Mutating an antibody against an AIG2-like domain protein

The target is a gamma-glutamylcyclotransferase AIG2-like domain-containing protein from Actinomycetes.

Target, with residues named without a prefix: MPLLFSYGTLQDPAVQRANFGRELDGRRDRLPGYAAELLEVADPDVPPSHHPVVRHTGDDADGVDGTVFDVTEDELAVADRYEIDDHHRILVSLGSGVRAWVYVAA

Starting antibody Fv, with heavy (H:) and light (L:) chains each numbered sequentially: VH: QVQLQESGPGLVKPSETLSLTCTVSGGSSIGDNGYWTWIRQSPGKGLEWIGHINGDGITYYNPSLKSRLTISIDTSKTQFSLKLSSVTAADTAIYYCVRLWPIDMTDIWGQGTMVTVSS VL: DIQMTQSPSSLSASVGDRVTITCQASQDISYLLNWYQQKPGKAPKLLIYDAKTLQTGVPSRFSGSGSGTDFTFTISSLQPEDIATYFCQHLRVKRSAFGGGTKVEIK

Structure prediction before any mutation:
């Protein structure tokens, strides 16, 4: 099963239920070498902190805490519909050593 | 066999608020799953996405309508609703309620209801 | 905002003809493009989602292709029951928009 690391709203069980029809099984993990930024969103009703993005810094001291989930390929397509406006998906190694998909700034 | 049915006035005066309700029947829970959507179709403009709401009340709106638009959900009545304020003749359309289930792209459409904005 | 430009606005073809409709997005929408069929007096019906995936029960003469900004919908052999208006749609959780539609008639 593919792994998906989230540092944003996909961690919210309500968002998971709306998009996937289930709550995902997750565990804490860390994305090394990235730093979080707050992206000014095009929707003025959403606070800036609602849409965090991560930027590669290359410094192993940097990292972003989040949750890694087991997902299906169909669930990755759902996540794409949720995230692909300001993001694209890449495959990375997490702090635990697992390989997971992450949405990063385009 | 989930079914959606739009209801509300077919005639609304200019400057007033258009108010529609979608009633969901056939065993589906409105509370937790999917996106509950409004789409309209005008004779000259084709299909226009209005917006949607999930079971927890999170909404996303078409930016062109957002300043006049409220979509609400009432899980106890298995209904969701549309209010569009300050209507003009440009808001005359057939209004559809739609349930979108994103995991397999299942969508279920109501029959549509015609709303005419006229004096 | 993402605009969908659909062409042609109308066409006439004979039974058995290959019909092609195009849709162009104003910016990259990846594969997140749907095709709908609408017959008069009816709600639209989803035929194809995510550019090329046929919905359950849709005949195989319908197909879709493309990614990024340029998408194509094809009816390989037009049938009388395919008289309808066809719409493309980009669909994301936060935004959606439809193309202007293509009316397909039998000549």
């Amino acid at each position: 099963m593919p792994l998906l690391f989230s540092y944003g709203t996909l961690q919210d069980p309500a968002v998971q239920r709306a998009n996937f029809g289930r709550e995902l099984d997750g565990r804490r993990d860390r994305l090394p070498g990235y730093a979080a930024e707050l992206l000014e969103v095009a929707d003025p009703d959403v606070p800036p902190s609602h849409h965090p993005v991560v930027r590669h810094t290359g410094d192993d001291a940097d990292g972003v805490d989040g949750t890694v989930f087991d997902v299906t390929e169909d669930e990755l397509a759902v996540a794409d519909r949720y995230e692909i406006d300001d993001h694209h998906r890449i495959l990375v190694s997490l702090g635990s050593g697992v390989r997971a998909w992450v949405y990063v700034a385009a | 066999q989930v079914q959606l049915q739009e209801s509300g006035p077919g005639l609304v005066k200019p400057s007033e608020t258009l108010s529609l309700t979608c009633t969901v029947s056939g065993g589906s829970s409105i509370g937790d799953n999917g996106y509950w959507t409004w789409i309209r179709q005008s004779p000259g403009k084709g299909l226009e996405w209005i917006g949607h709401i999930n079971g927890d009340g999170i909404t996303y709106y078409n930016p062109s309508l957002k300043s006049r638009l409220t979509i609400s959900i009432d899980t106890s009545k298995t209904q969701f609703s549309l209010k569009l304020s300050s209507v003009t003749a440009a808001d005359t359309a057939i209004y559809y309620c739609v349930r979108l289930w994103p995991i397999d792209m299942t969508d279920i459409w109501g029959q549509g209801t015609m709303v005419t904005v006229s004096s | 905002d993402i605009q969908m430009t659909q062409s042609p606005s109308s066409l006439s073809a004979s039974v058995g003809d290959r019909v092609t409709i195009t849709c162009q997005a104003s910016q990259d929408i990846s594969y997140l493009l749907n095709w709908y069929q609408q017959k008069p007096g009816k709600a639209p019906k989803l035929l194809i989602y995510d550019a090329k995936t046929l919905q359950t029960g849709v005949p195989s003469r319908f197909s879709g292709s493309g990614s990024g900004t340029d998408f194509t919908f094809t009816i390989s052999s037009l049938q009388p029951e395919d008289i309808a208006t066809y719409f493309c749609q980009h669909l994301r959780v936060k935004r959606s928009a439809f193309g202007g539609g293509t009316k397909v008639e039998i000549k």

All structures and outcomes here are computed, not measured in experiments.

Is the variant with tryptophan in place of H:Asp32 and arginine in place of H:Tyr35 expected to bind worse? Yes, far worse. H:Asp32 has no stable contact, whereas H:Tyr35 rests on the target's Ala18 and hydrogen-bonds to Asn19. The variant cannot be placed reliably, so losing the tyrosine is only a suspected cause. The starting design remains the template, the best so far.

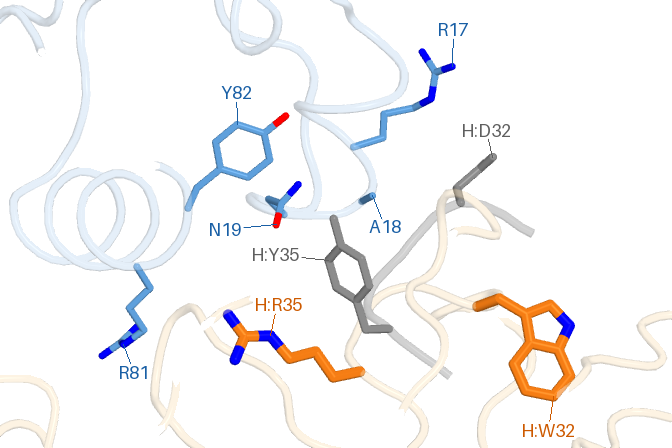
Arginine at H:35 and tryptophan at H:32 near Arg17, Ala18 and Asn19, with old side chains gray, new ones orange and target residues blue. Dashes in these pictures mark polar contacts in a single prediction; the text follows the consensus of the predictions, so the two can differ.

Is the interaction likely to be reinforced by aspartate in place of H:Asn33 and glutamate in place of H:Asp56? Yes, likely reinforced. H:Asp33 settles against Gly21, which the asparagine only grazed. The longer H:Glu56 preserves the packing on Ala14 and the salt bridge to Arg17, while H:Ile103 loses Val78. Either mutation could be responsible, and both enter the template.

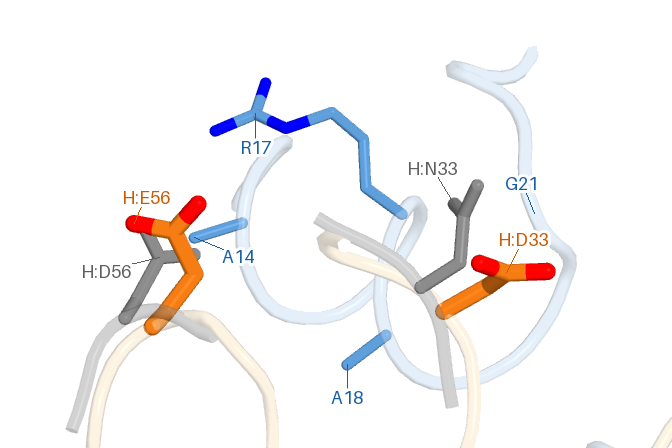
Aspartate at H:33 and glutamate at H:56 with Ala14, Arg17 and Gly21.

Would phenylalanine in place of H:Tyr35 and serine in place of H:Pro102 hurt binding? Yes, they are predicted to hurt badly. Phenylalanine lacks the hydroxyl for bonding to Asn19, and serine offers less nonpolar surface than the proline lying against that residue. With no dependable model of the complex, these explanations are tentative. Both mutations are dropped.

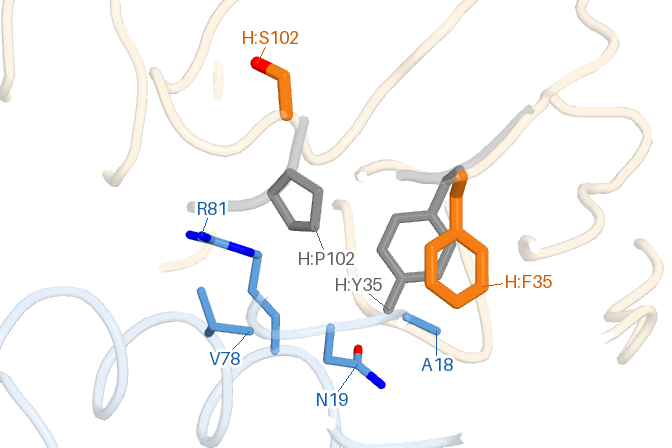
Serine at H:102 and phenylalanine at H:35, overlaid on the template's pose near Asn19 and Arg81.

Should the variant with proline in place of H:Asp32 and tryptophan in place of H:Tyr35 bind worse? Yes, the prediction is worse. In this template H:Asp32 forms a salt bridge with Arg17, which proline can only lean on. Tryptophan covers Ala18 but misses the hydrogen bond to Asn19. These polar losses may outweigh new light-chain contacts with Tyr82 and Asp43. The template stands.

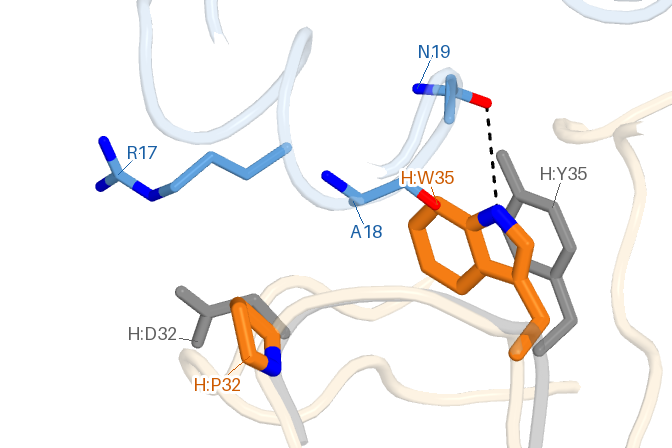
Tryptophan at H:35 and proline at H:32 with Arg17, Ala18 and Asn19.

Are asparagine in place of H:Asp32 and asparagine in place of L:Val93 likely to strengthen the interaction? No, they likely undermine it severely. The first removes the charge paired with Arg17. The second puts a polar amide where valine packs on Tyr82 and bonds backbone to backbone with Arg81. No trustworthy pose emerges to separate their effects, and neither is kept.

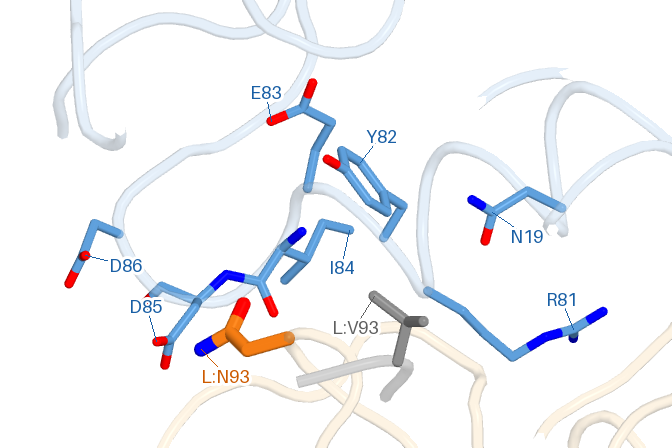
Asparagine at L:93, overlaid on the template's pose near Asn19, Arg81 and Tyr82.

Would arginine in place of H:Gly34 and isoleucine in place of L:Leu91 weaken the antibody's hold? Yes, a large loss is predicted. The backbone hydrogen bond from H:34 to Ala18 disappears, as does the H:Asp32 salt bridge, although L:Ile91 packs more closely on Arg81. A long side chain may not fit where glycine approaches the target's helix. The template is unchanged.

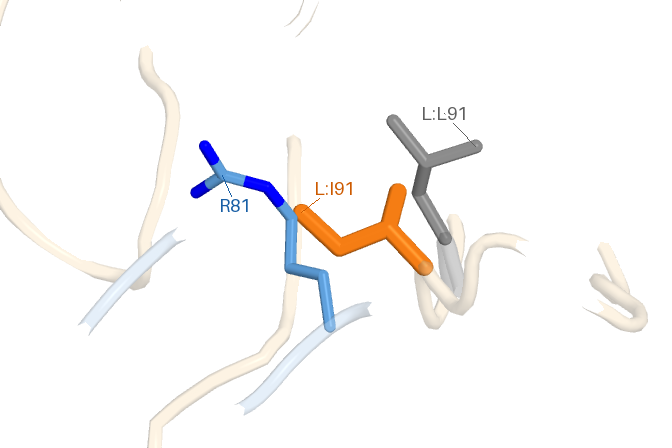
Isoleucine at L:91 beside Arg81.

Is the variant with lysine in place of H:Asp32 and methionine in place of H:Pro102 predicted to bind worse? No, better. H:Met102 retains the backbone hydrogen bond to Arg81 and shifts its packing from Asn19 to Val78, which H:Ile103 also regains. Lysine gives up the Arg17 salt bridge, so that bridge appears dispensable. Nonpolar packing on Val78 plausibly explains the gain, though methionine is not tested alone. Both mutations join the template.

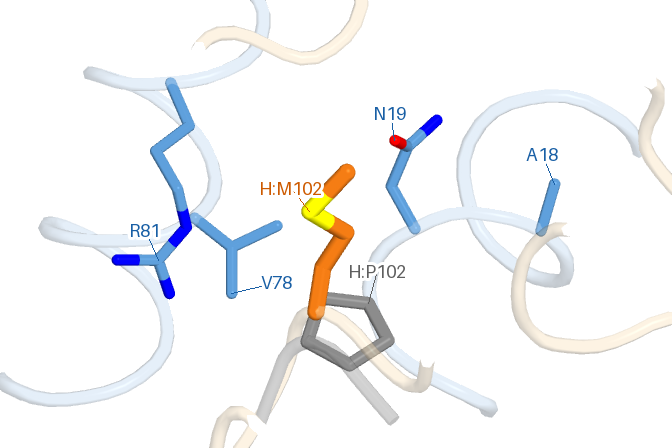
Methionine at H:102 with Asn19, Val78 and Arg81.

Is binding likely to be reinforced by serine in place of H:Asn54 and leucine in place of H:Met105? Yes, likely reinforced. Leucine packs on Arg81 as methionine did, and the smaller serine largely withdraws from Ala18. Meanwhile H:Ile58 comes to rest on Ala14 and Val15, an indirect gain that may offset H:Lys32 nearing the like-charged Arg17. This pair is carried forward.

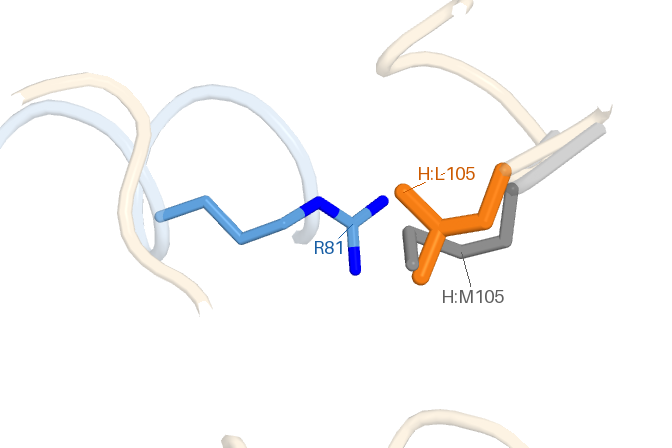
Leucine at H:105 beside Arg81.

Would arginine in place of H:Tyr35 and serine in place of L:Asp50 harm binding? Yes, they are predicted to do great harm. The variant yields no credible pose. It lacks both the ring over Ala18 and Asn19 and the carboxylate that pairs with Arg81, and either loss could matter. The template keeps both original residues.

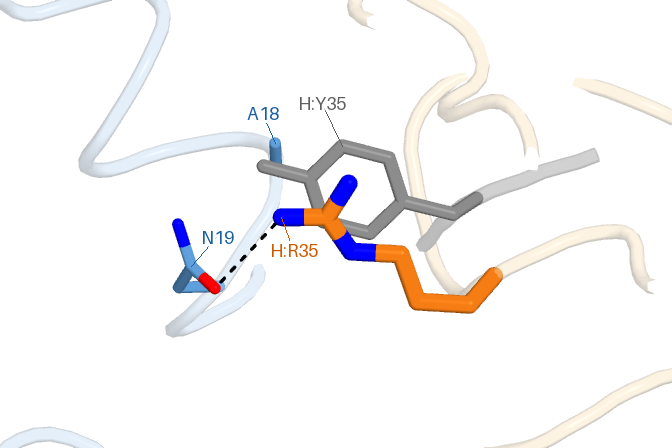
Arginine at H:35 near Ala18 and Asn19.

Is the variant with leucine in place of H:Ile30 and phenylalanine in place of L:Leu91 expected to bind worse? No, about equally. Neither residue at H:30 engages the target steadily. Phenylalanine packs on Arg81, which leucine only brushed, but contacts elsewhere are traded: H:Tyr60 gains a hydrogen bond to Tyr82, while H:Ile103 leaves Asp74 and Glu75. The template stays.

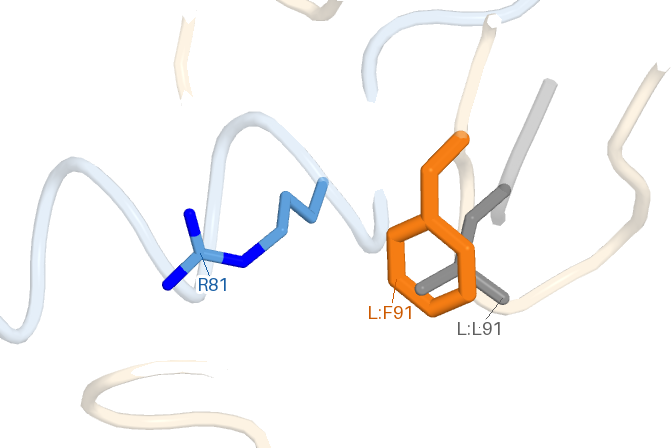
Phenylalanine at L:91 beside Arg81.

Is the interaction likely to gain from serine in place of H:Gly31 and tryptophan in place of H:Tyr35? No, it is likely left as is. H:31 stays clear of the interface. This time tryptophan reproduces both the packing and the hydrogen bond to Asn19, suggesting that an aromatic ring with a donor group can serve here. Neither mutation is adopted.

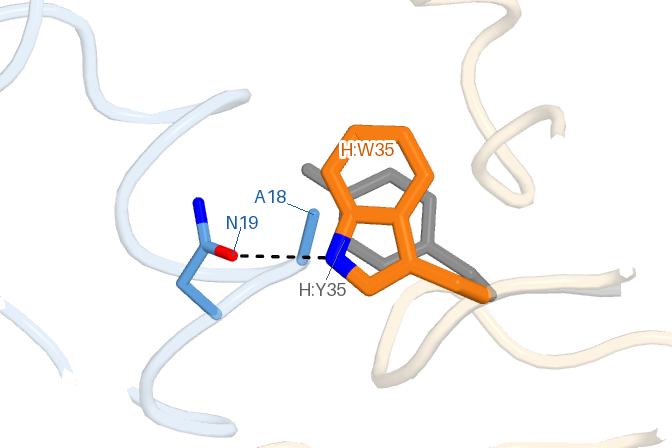
Tryptophan at H:35 with Ala18 and Asn19.

Would phenylalanine in place of H:Tyr60 and threonine in place of L:Val93 hurt binding? No, they likely have no real effect. Either ring at H:60 only skims Tyr82. Threonine packs less on Asn19 and Arg81 but preserves the backbone bond to Arg81 and the contact with Tyr82, perhaps because, unlike asparagine, it shares valine's branched shape. The template is retained.

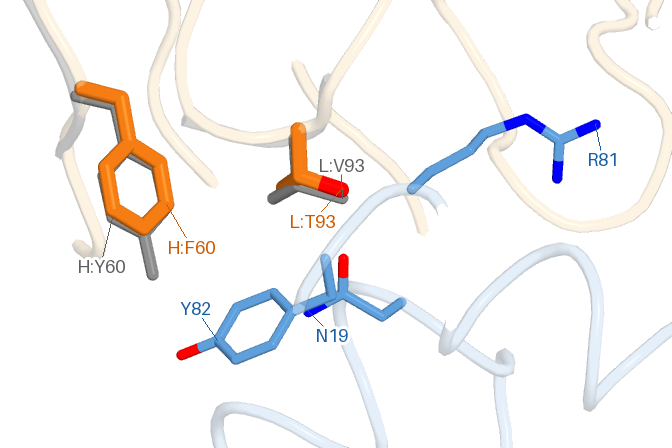
Threonine at L:93 and phenylalanine at H:60 with Asn19, Arg81 and Tyr82.

Should the variant with isoleucine in place of H:Gly34 and alanine in place of L:Leu91 bind worse? Yes, far worse by prediction. L:91 remains marginal to Arg81. H:34 again loses its backbone bond to Ala18, and although H:Asp33 makes new backbone bonds, H:Tyr35 slips off Ala18 and H:Ile58 off Ala14. Added bulk at H:34 probably displaces the loop. Both mutations are discarded.

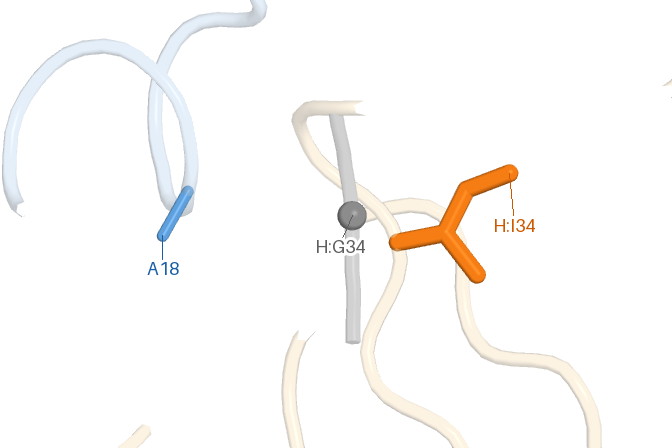
Isoleucine at H:34 beside Ala18.

Are phenylalanine in place of H:Tyr35 and threonine in place of L:Leu32 likely to reinforce the interaction? No, it is likely much undermined. The donor for Asn19 is gone again, and a short polar side chain replaces the leucine spanning Arg81 and Ile84. The pose is too uncertain to apportion blame, and the template carries on.

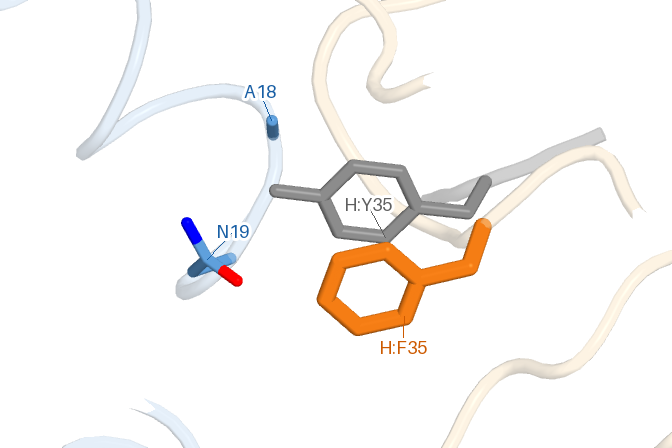
Phenylalanine at H:35, overlaid on the template's pose near Ala18 and Asn19.

Would arginine in place of H:Met102 and histidine in place of L:Arg92 hurt how the antibody sticks? Yes, they are predicted to hurt greatly. H:Arg102 loses both Val78 and the backbone bond to Arg81, whose charge may repel it. Histidine hydrogen-bonds to the backbone of Arg81 and Tyr82 but forfeits the salt bridge to Asp85. Neither is kept.

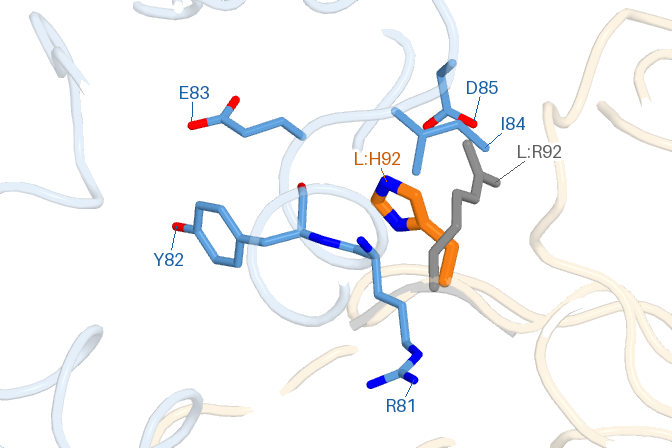
Histidine at L:92 with Arg81, Tyr82 and Asp85.

The best design is the template from the eighth trial, predicted to bind far better than the start. It carries H:Lys32, H:Asp33, H:Ser54, H:Glu56, H:Met102 and H:Leu105.

Its sequence: VH: QVQLQESGPGLVKPSETLSLTCTVSGGSSIGKDGYWTWIRQSPGKGLEWIGHISGEGITYYNPSLKSRLTISIDTSKTQFSLKLSSVTAADTAIYYCVRLWMIDLTDIWGQGTMVTVSS VL: DIQMTQSPSSLSASVGDRVTITCQASQDISYLLNWYQQKPGKAPKLLIYDAKTLQTGVPSRFSGSGSGTDFTFTISSLQPEDIATYFCQHLRVKRSAFGGGTKVEIK

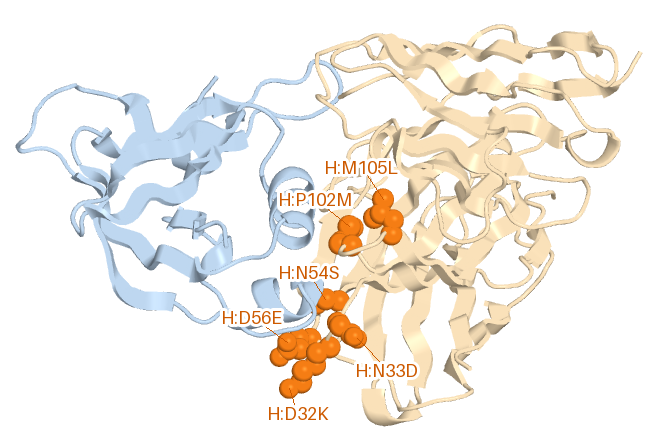
The final complex, with the target pale blue, the antibody pale orange and mutated side chains as orange spheres.

Since mutations come in pairs, individual preferences are inferences. On the helix bearing Ala14 to Asn19, the predictions favor glycine at H:34 for its backbone bond to Ala18, and an aromatic hydrogen-bond donor at H:35 for Asn19. Tyrosine is the steadier choice, with tryptophan sometimes tolerated. An acid at H:56 pairs with Arg17, and nonpolar H:Ile58 covers Ala14 and Val15.

Around Val78 and Arg81, they favor nonpolar side chains at H:102, H:103, H:105 and L:32, with valine or threonine at L:93 against Tyr82. Polar partners complete the site: L:Asp50 for Arg81, L:Arg92 for Asp85 and L:Tyr31 for Asp80. The predictions argue against bulk at H:34, arginine or phenylalanine at H:35, serine or arginine at H:102, and giving up the salt bridges to Arg81 and Asp85.